The binder covers a mostly helical surface, where a hydrophobic patch of phenylalanine, valine, leucine and methionine lies among acidic side chains and a few lysines. This surface belongs to the C-terminal knotted domain of ketol-acid reductoisomerase (KARI) from Ignisphaera aggregans.

Target sequence: TFKEETETDLFGEQVILVGGIMELIKASFETLVEEGYQPEVAYFETVNELKLIVDLIYEKGLTGMLRAVSDTAKYGGITVGKFIIDKSVRDKMKIVLERIRSGEFAREWIKEYERGMPTVFKELSELEGSTIETVGRKLREMMFRG

The binder is a 71-residue miniprotein that lays two helices against it.

Starting sequence: RETPLERLLREYHRRKRPFIRRLFRLARRLRDSDDDDDDSDDLEREYEFYLRRFVRFVRRMNRRWDRIRRQ

Co-folded model of the target and the binder:
Amino acid sequence: TFKEETETDLFGEQVILVGGIMELIKASFETLVEEGYQPEVAYFETVNELKLIVDLIYEKGLTGMLRAVSDTAKYGGITVGKFIIDKSVRDKMKIVLERIRSGEFAREWIKEYERGMPTVFKELSELEGSTIETVGRKLREMMFRG
Amino acid sequence: RETPLERLLREYHRRKRPFIRRLFRLARRLRDSDDDDDDSDDLEREYEFYLRRFVRFVRRMNRRWDRIRRQ
């Protein structure tokens, strides 16, 4: 139904396609930098290679991507991934879906829009000045313009 | 049997390791150097030199990756 299409569309963009993937990238990069690793290396290890992995998933599925990576990456990915994305994450996803179904998200969004989107603009401003974006702009310029 | 993309991924991971090791070593030396030390300016230039080489390597690998995908 149209309701089901709207619910799945909002859910997907919130938990993975926009929200989830962005926060996972940020957390991974920030952890490495906080632990003393060079930011440029952290950027390539967490951000740049993701495109290659997504291409493999798109073309070959999760199984095909898993077969394509090294044995160390297979084992580490499987075990650590389940540790990071555990039951508590799935419980949160159910809460997100219920907020969508009940209209709570829609009411929250209307309020945000009517206020001139202060949450969105604050996050964009903070992200723009963050280490991951400062480093990313430098590296993208070197890659595509240098 | 290993596909061309799988082979390229393995090549990429193997070849990036010496770049990463070099960049980590130079970054550590920069953190340990005195800002007034003439050697710190040389270290900064050496770091930027190897960073640019690494970036060009990544760009070349990404172009090869995209070319194979179009086939």

Every structure and binding effect described here is computed, not measured. Each variant is made from the best design so far, called the parent sequence, and compared with it. Residues belong to the binder unless marked as the target's.

Q: What does Tyr12→Lys do to the strength of the complex?

A: It is predicted to weaken it slightly, so the parent sequence stays. Tyr12, in the first helix, rests against target Glu49 and hydrogen-bonds to it. Lysine could in principle pair with that acid, but it cannot be placed reliably, so the cost of losing the ring is only an inference.

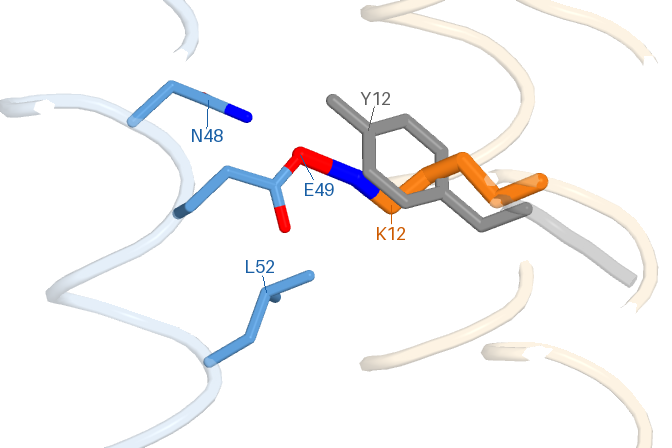
Tyr12→Lys, with the old side chain in gray, the new one in orange, and target Asn48, Glu49 and Leu52 in blue. In every panel, a dashed line is a polar contact in that particular model; the text follows the consensus of the predictions, so the two can differ.

Q: What consequence do Phe54→Ala, Val55→Met and Trp65→Thr have for binding?

A: Predicted binding becomes weaker, and the variant is dropped. Along the second helix, Phe54 meets target Phe44, Val55 meets target Phe44, Met142 and Met143, and Trp65 covers target Leu52, Asp55 and Leu56. The replacements have uncertain positions. Removing two large rings plausibly sacrifices hydrophobic contact, but no single mutation can be blamed.

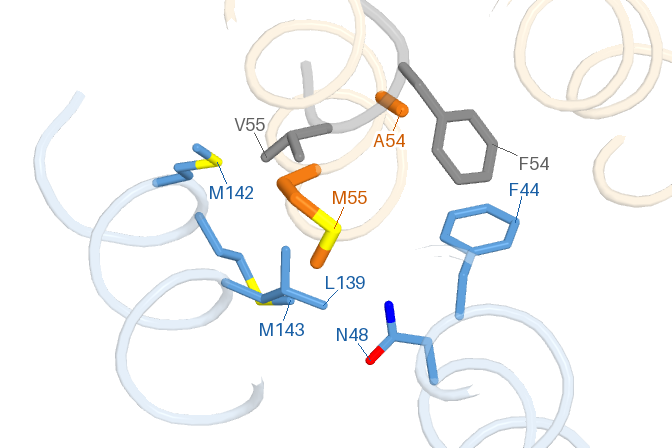
Val55→Met and Phe54→Ala beside target Phe44, Asn48, Leu139, Met142 and Met143.

Q: How would you characterise the effect of Phe24→Asn with Asn62→Phe?

A: Very favourable: predicted binding improves greatly, and this becomes the parent sequence. In the second helix, Asn62 only grazes the target, whereas Phe62 settles against target Asn48, Lys51 and Leu52. In the first, Asn24 gives up the old ring's packing against target Tyr37 and Val41. Filling an underused site at position 62 is an appealing explanation, although neither mutation is tested alone.

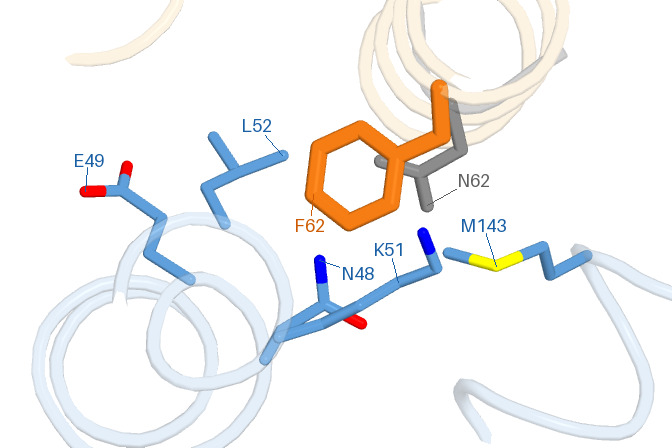
Asn62→Phe among target Asn48, Glu49, Lys51, Leu52 and Met143.

Q: Are Lys16→Tyr, Tyr47→Lys and Phe54→Tyr likely to hurt the interaction?

A: Yes, they are predicted to hurt it, and are not kept. Lys16's salt bridges to target Glu45 and Glu49 shrink to a hydrogen bond with the former. Tyr47 packs and hydrogen-bonds with target Gln38 and Glu40, which Lys47 hardly reaches. Tyr54 still meets target Phe44, so the other two mutations seem the likelier causes.

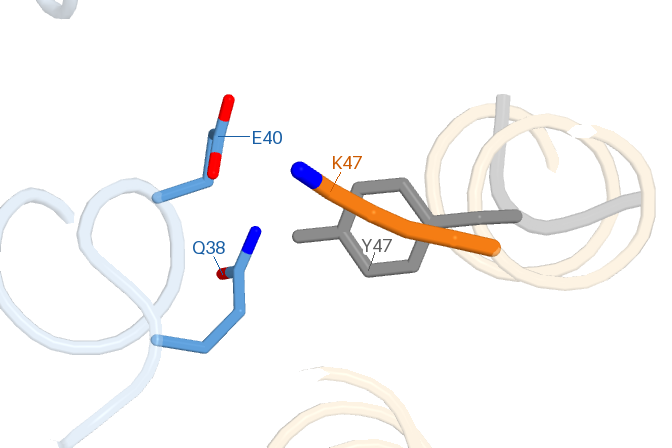
Tyr47→Lys beside target Gln38 and Glu40.

Q: What do Ile20→Thr and Phe54→Tyr do to the strength of the complex?

A: They weaken it in the prediction, so the parent sequence stands. Position 20 still touches target Val41, and position 54 target Phe44. Smaller, more polar threonine may suit a valine less well than isoleucine does. Elsewhere, Leu51 loses target Leu139 and Val58 loses target Met143.

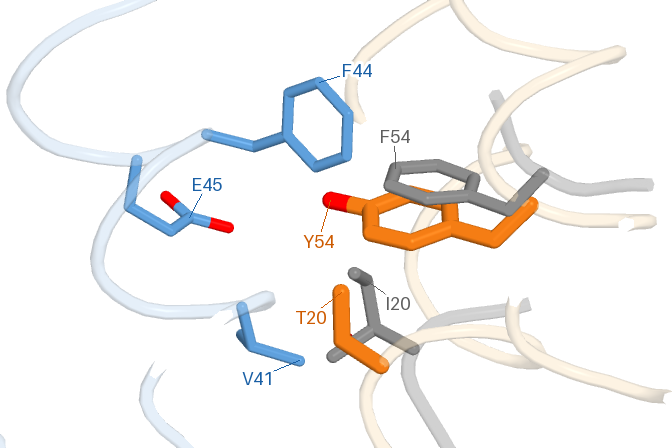
Ile20→Thr and Phe54→Tyr with target Val41, Phe44 and Glu45.

Q: What consequence does Arg10→Gln have for binding?

A: Essentially none is predicted, and Arg10 stays. Neither side chain at this first-helix position makes a lasting contact with the target, which probably explains why the charge is dispensable.

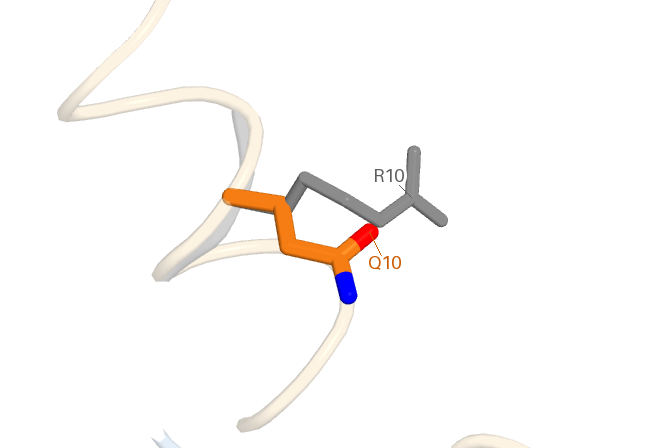
Arg10→Gln, with no target residue near enough to draw.

Q: How would you characterise the effect of Lys16→Arg, Ala27→Thr and Asp66→Glu?

A: Unfavourable: computed binding suffers, and the variant is set aside. Arg16 keeps the bridges to target Glu45 and Glu49, Thr27 still meets target Gln38, and Glu66 still pairs with target Lys51 near the like charge of target Asp55. Among shifts elsewhere, His13 replaces Tyr12 at target Glu49. These contacts do not clearly explain the decline.

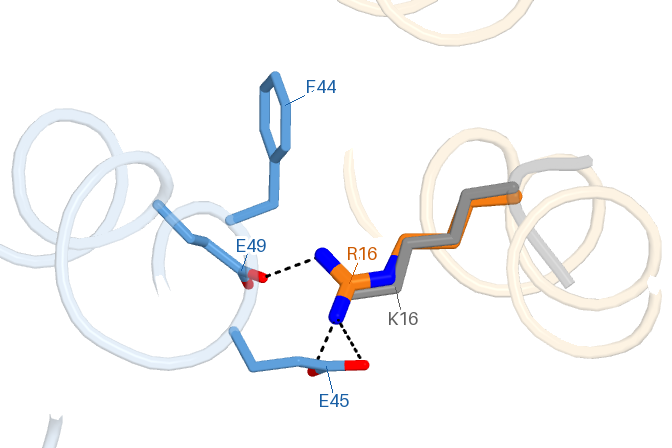
Lys16→Arg with target Phe44, Glu45 and Glu49.

Q: Are Arg52→Asn and Trp65→Tyr likely to hurt the interaction?

A: Yes, weaker binding is expected, and neither is carried forward. Asn52 retains contact with target Met142. Tyr65 hydrogen-bonds to the backbone of target Leu52, but loses tryptophan's hydrogen bond to target Asp55 and its reach to target Leu56. The larger ring may span this patch better.

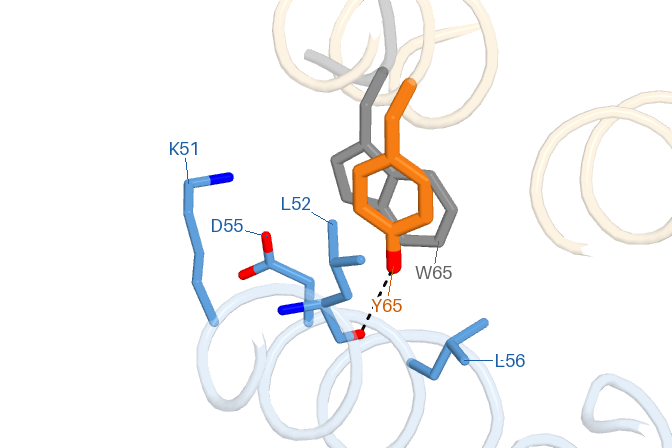
Trp65→Tyr against target Lys51, Leu52, Asp55 and Leu56.

Q: What does Phe54→Tyr alone do to the strength of the complex?

A: Nothing notable is predicted, so the parent sequence remains. Either ring lies against target Phe44. His13 takes over Tyr12's hydrogen bond to target Glu49, while Ile20 and Tyr47 lose some packing. This suggests that the two earlier variants containing Tyr54 owe their losses to the accompanying mutations.

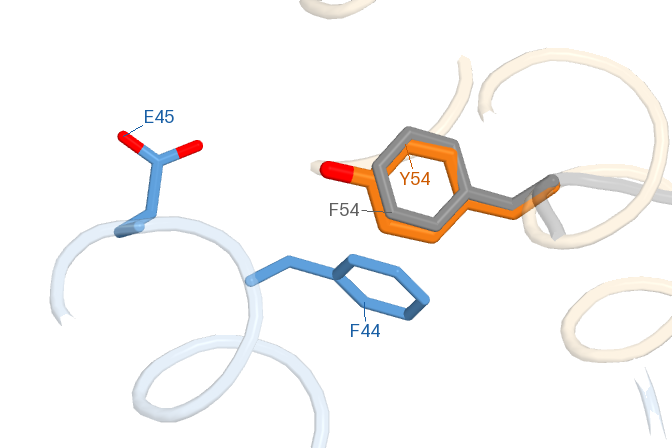
Phe54→Tyr beside target Phe44 and Glu45.

Q: What consequence does Arg22→Ile have for binding?

A: Modelled binding is about unchanged, and Arg22 is retained. This first-helix position has no stable partner on the target with either residue, so the added hydrophobic surface presumably has nothing to cover.

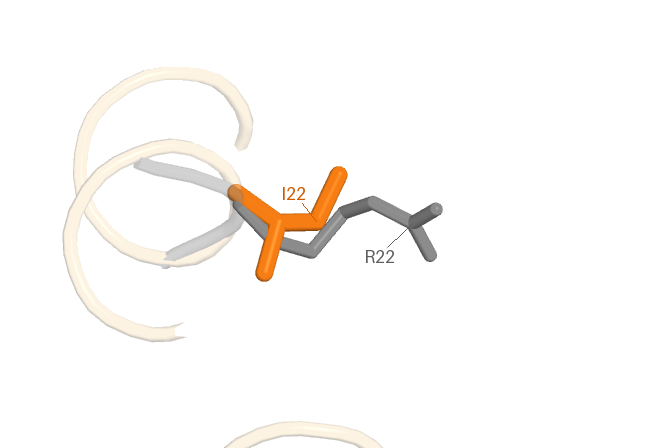
Arg22→Ile, with no target residue close enough to show.

Q: How would you characterise the effect of Leu5→Arg, Lys16→Arg and Glu48→Trp?

A: Unfavourable: predicted binding suffers, and all three are discarded. Arg5 turns a marginal contact into a salt bridge with target Glu59, and Arg16 keeps both acidic partners. Trp48 trades a salt bridge with target Lys138 for packing against target Lys138 and Met142. Both Arg16 variants fare worse and separate Tyr12 from target Glu49, which casts suspicion on arginine here without isolating it.

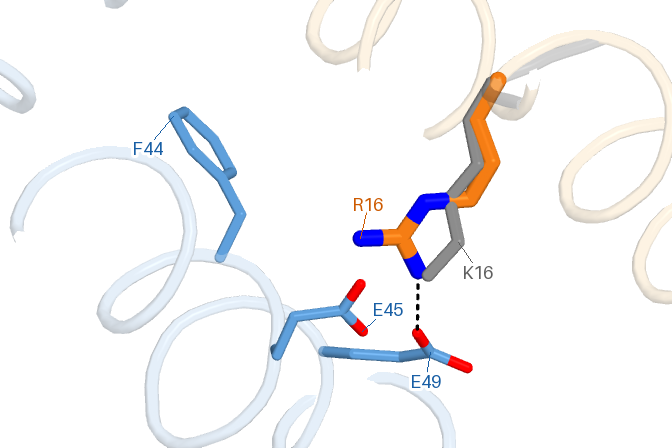
Lys16→Arg near target Phe44, Glu45 and Glu49.

Q: Are Ala27→Gly, Asp34→Pro and Arg52→Ala likely to hurt the interaction?

A: No, they are predicted to help slightly, and all enter the parent sequence. Gly27 and Ala52 largely withdraw from target Gln38 and Met142, respectively, while loop position 34 has no steady contact before or after. Arg31 gains a hydrogen bond to the backbone of target Gly36, and Phe62 reaches target Met143. The helices may seat a little differently, but the credit cannot be divided.

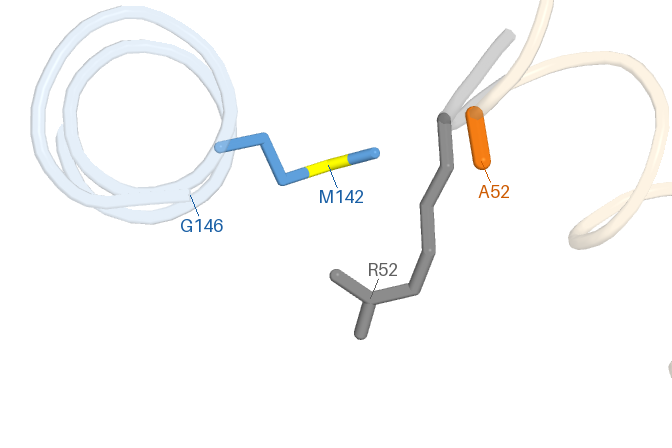
Arg52→Ala beside target Met142 and Gly146.

Q: What do Phe54→Tyr and Val58→Ala do to the strength of the complex?

A: Nothing notable in the prediction, so the pair is not adopted. Both second-helix positions continue to touch target Phe44, although the shorter Ala58 no longer reaches target Met143. A neutral pair can mean two harmless mutations or two that cancel.

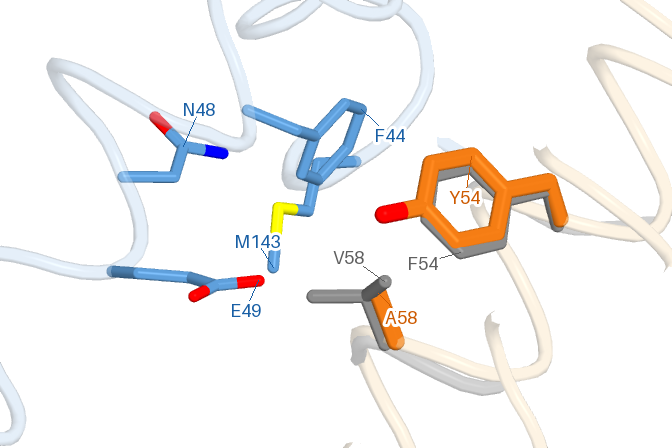
Val58→Ala and Phe54→Tyr with target Phe44, Asn48, Glu49 and Met143.

Q: What consequence does Asn24→Ser have for binding?

A: Computed binding stays about the same, and Asn24 remains. In this parent sequence it hydrogen-bonds to the backbone of target Gln38, whereas serine merely brushes target Val41. The bond apparently contributes little, perhaps because water can satisfy the same groups.

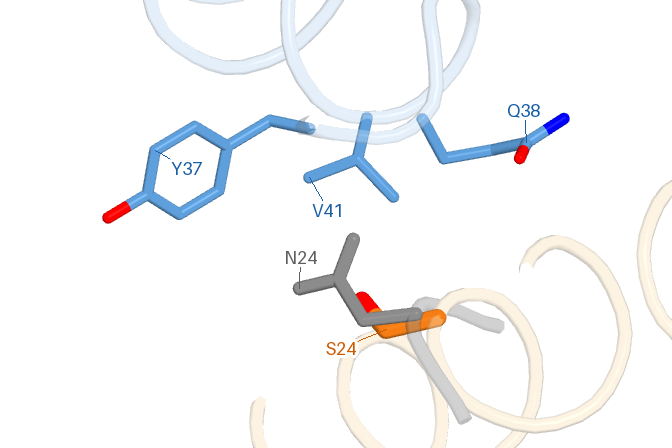
Asn24→Ser near target Tyr37, Gln38 and Val41.

Q: How would you characterise the effect of Leu51→Arg?

A: Neutral: predicted binding is about unaltered, and Leu51 stays. From the second helix, leucine contacts target Glu40, Leu139 and Met142. Arginine adds a salt bridge to target Glu40, but loses target Leu139 and brings positive charge near target Lys138, whose bridge with binder Glu48 disappears. Gains and losses plausibly offset each other.

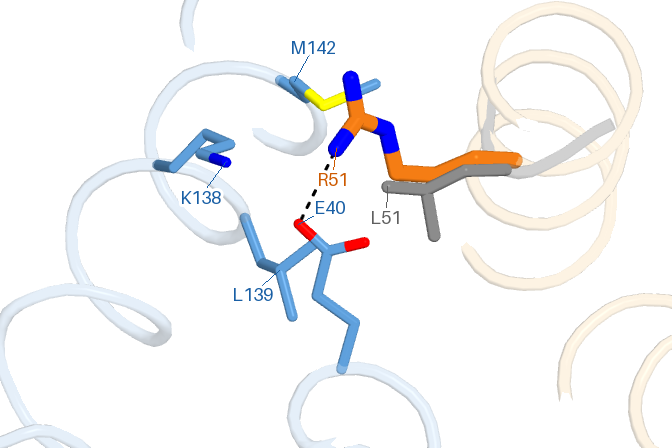
Leu51→Arg among target Glu40, Lys138, Leu139 and Met142.

Q: Is Phe54→Tyr, alone on the current parent sequence, likely to hurt the interaction?

A: No, it is predicted to help, and it joins the parent sequence. The ring still rests on target Phe44, and His13 again takes Tyr12's hydrogen bond to target Glu49. The same happens in the earlier neutral test, so these contacts do not explain the gain, which seems to depend on the background containing Gly27, Pro34 and Ala52. The result also suggests that Val58→Ala cancels the benefit when the two are paired.

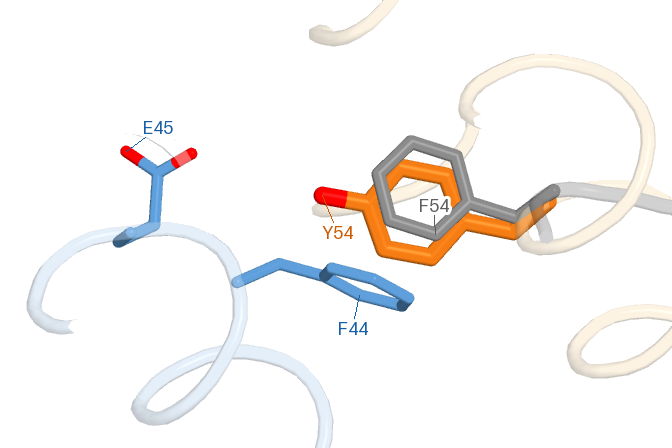
Phe54→Tyr with target Phe44 and Glu45.

Q: What do Leu9→Val and His13→Lys do to the strength of the complex?

A: They are predicted to weaken it, and are left out. In the first helix, Leu9 rests on target Val69, while the shorter valine only skims target Ala68. Lys13 exchanges histidine's packing and hydrogen bond with target Glu49 for a salt bridge, and Tyr12 regains its bond to that acid. The new polar contacts may not repay the lost packing.

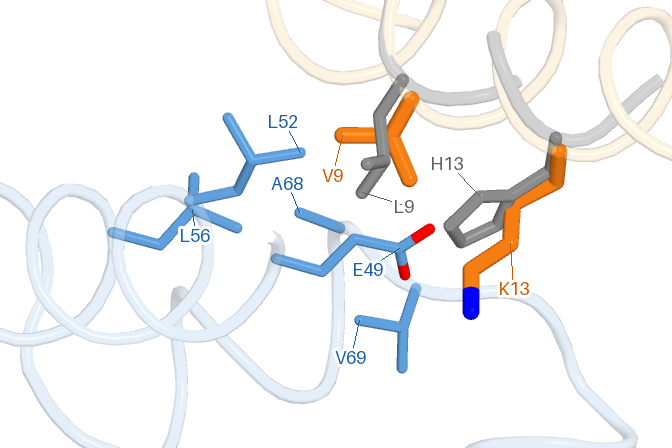
Leu9→Val and His13→Lys with target Glu49, Leu52, Leu56, Ala68 and Val69.

Q: Which design is best overall?

A: The one carrying Phe24→Asn, Ala27→Gly, Asp34→Pro, Arg52→Ala, Phe54→Tyr and Asn62→Phe. Its predicted binding is far better than that of the starting design, with moderate confidence in the modelled interface.

Final sequence: RETPLERLLREYHRRKRPFIRRLNRLGRRLRDSPDDDDDSDDLEREYEFYLARYVRFVRRMFRRWDRIRRQ

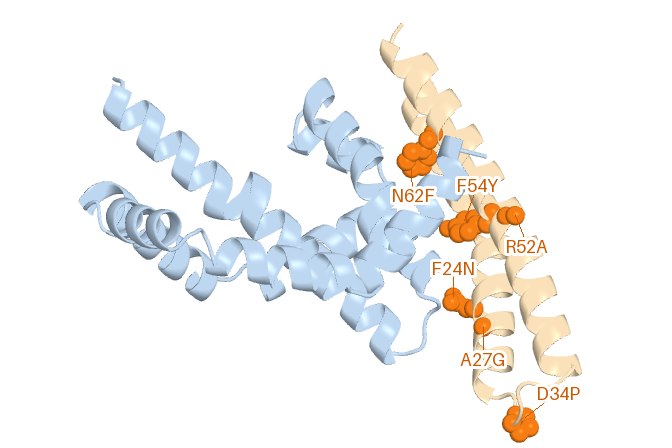
The final complex, with the target in pale blue, the binder in pale orange, and side chains that differ from the start as orange spheres.

Q: What does this target want from a binder?

A: The predictions favour a second helix with a broad hydrophobic face. Phe62, part of the largest gain, lies against target Asn48, Lys51 and Leu52, and Trp65 extends the cover to target Leu56. An aromatic ring at 54, preferably tyrosine in the final background, joins Val55 and Val58 around target Phe44.

Around that face, they favour keeping Lys16 between target Glu45 and Glu49, the rings of Tyr12 and His13 at target Glu49, and Tyr47 at target Gln38 and Glu40. Glu48 pairs with target Lys138, while Leu9 and Ile20 supply hydrophobic partners for target Val69 and Val41. Much of this evidence comes from combined mutations, so individual preferences are inferred.

The predictions argue against shrinking these packing side chains, or assuming that a new salt bridge will repay lost contact. Positions 10 and 22 tolerate the changes tried, as do 24 with serine and 51 with arginine. A neutral mutation at the interface can still deserve another test once the sequence around it has changed.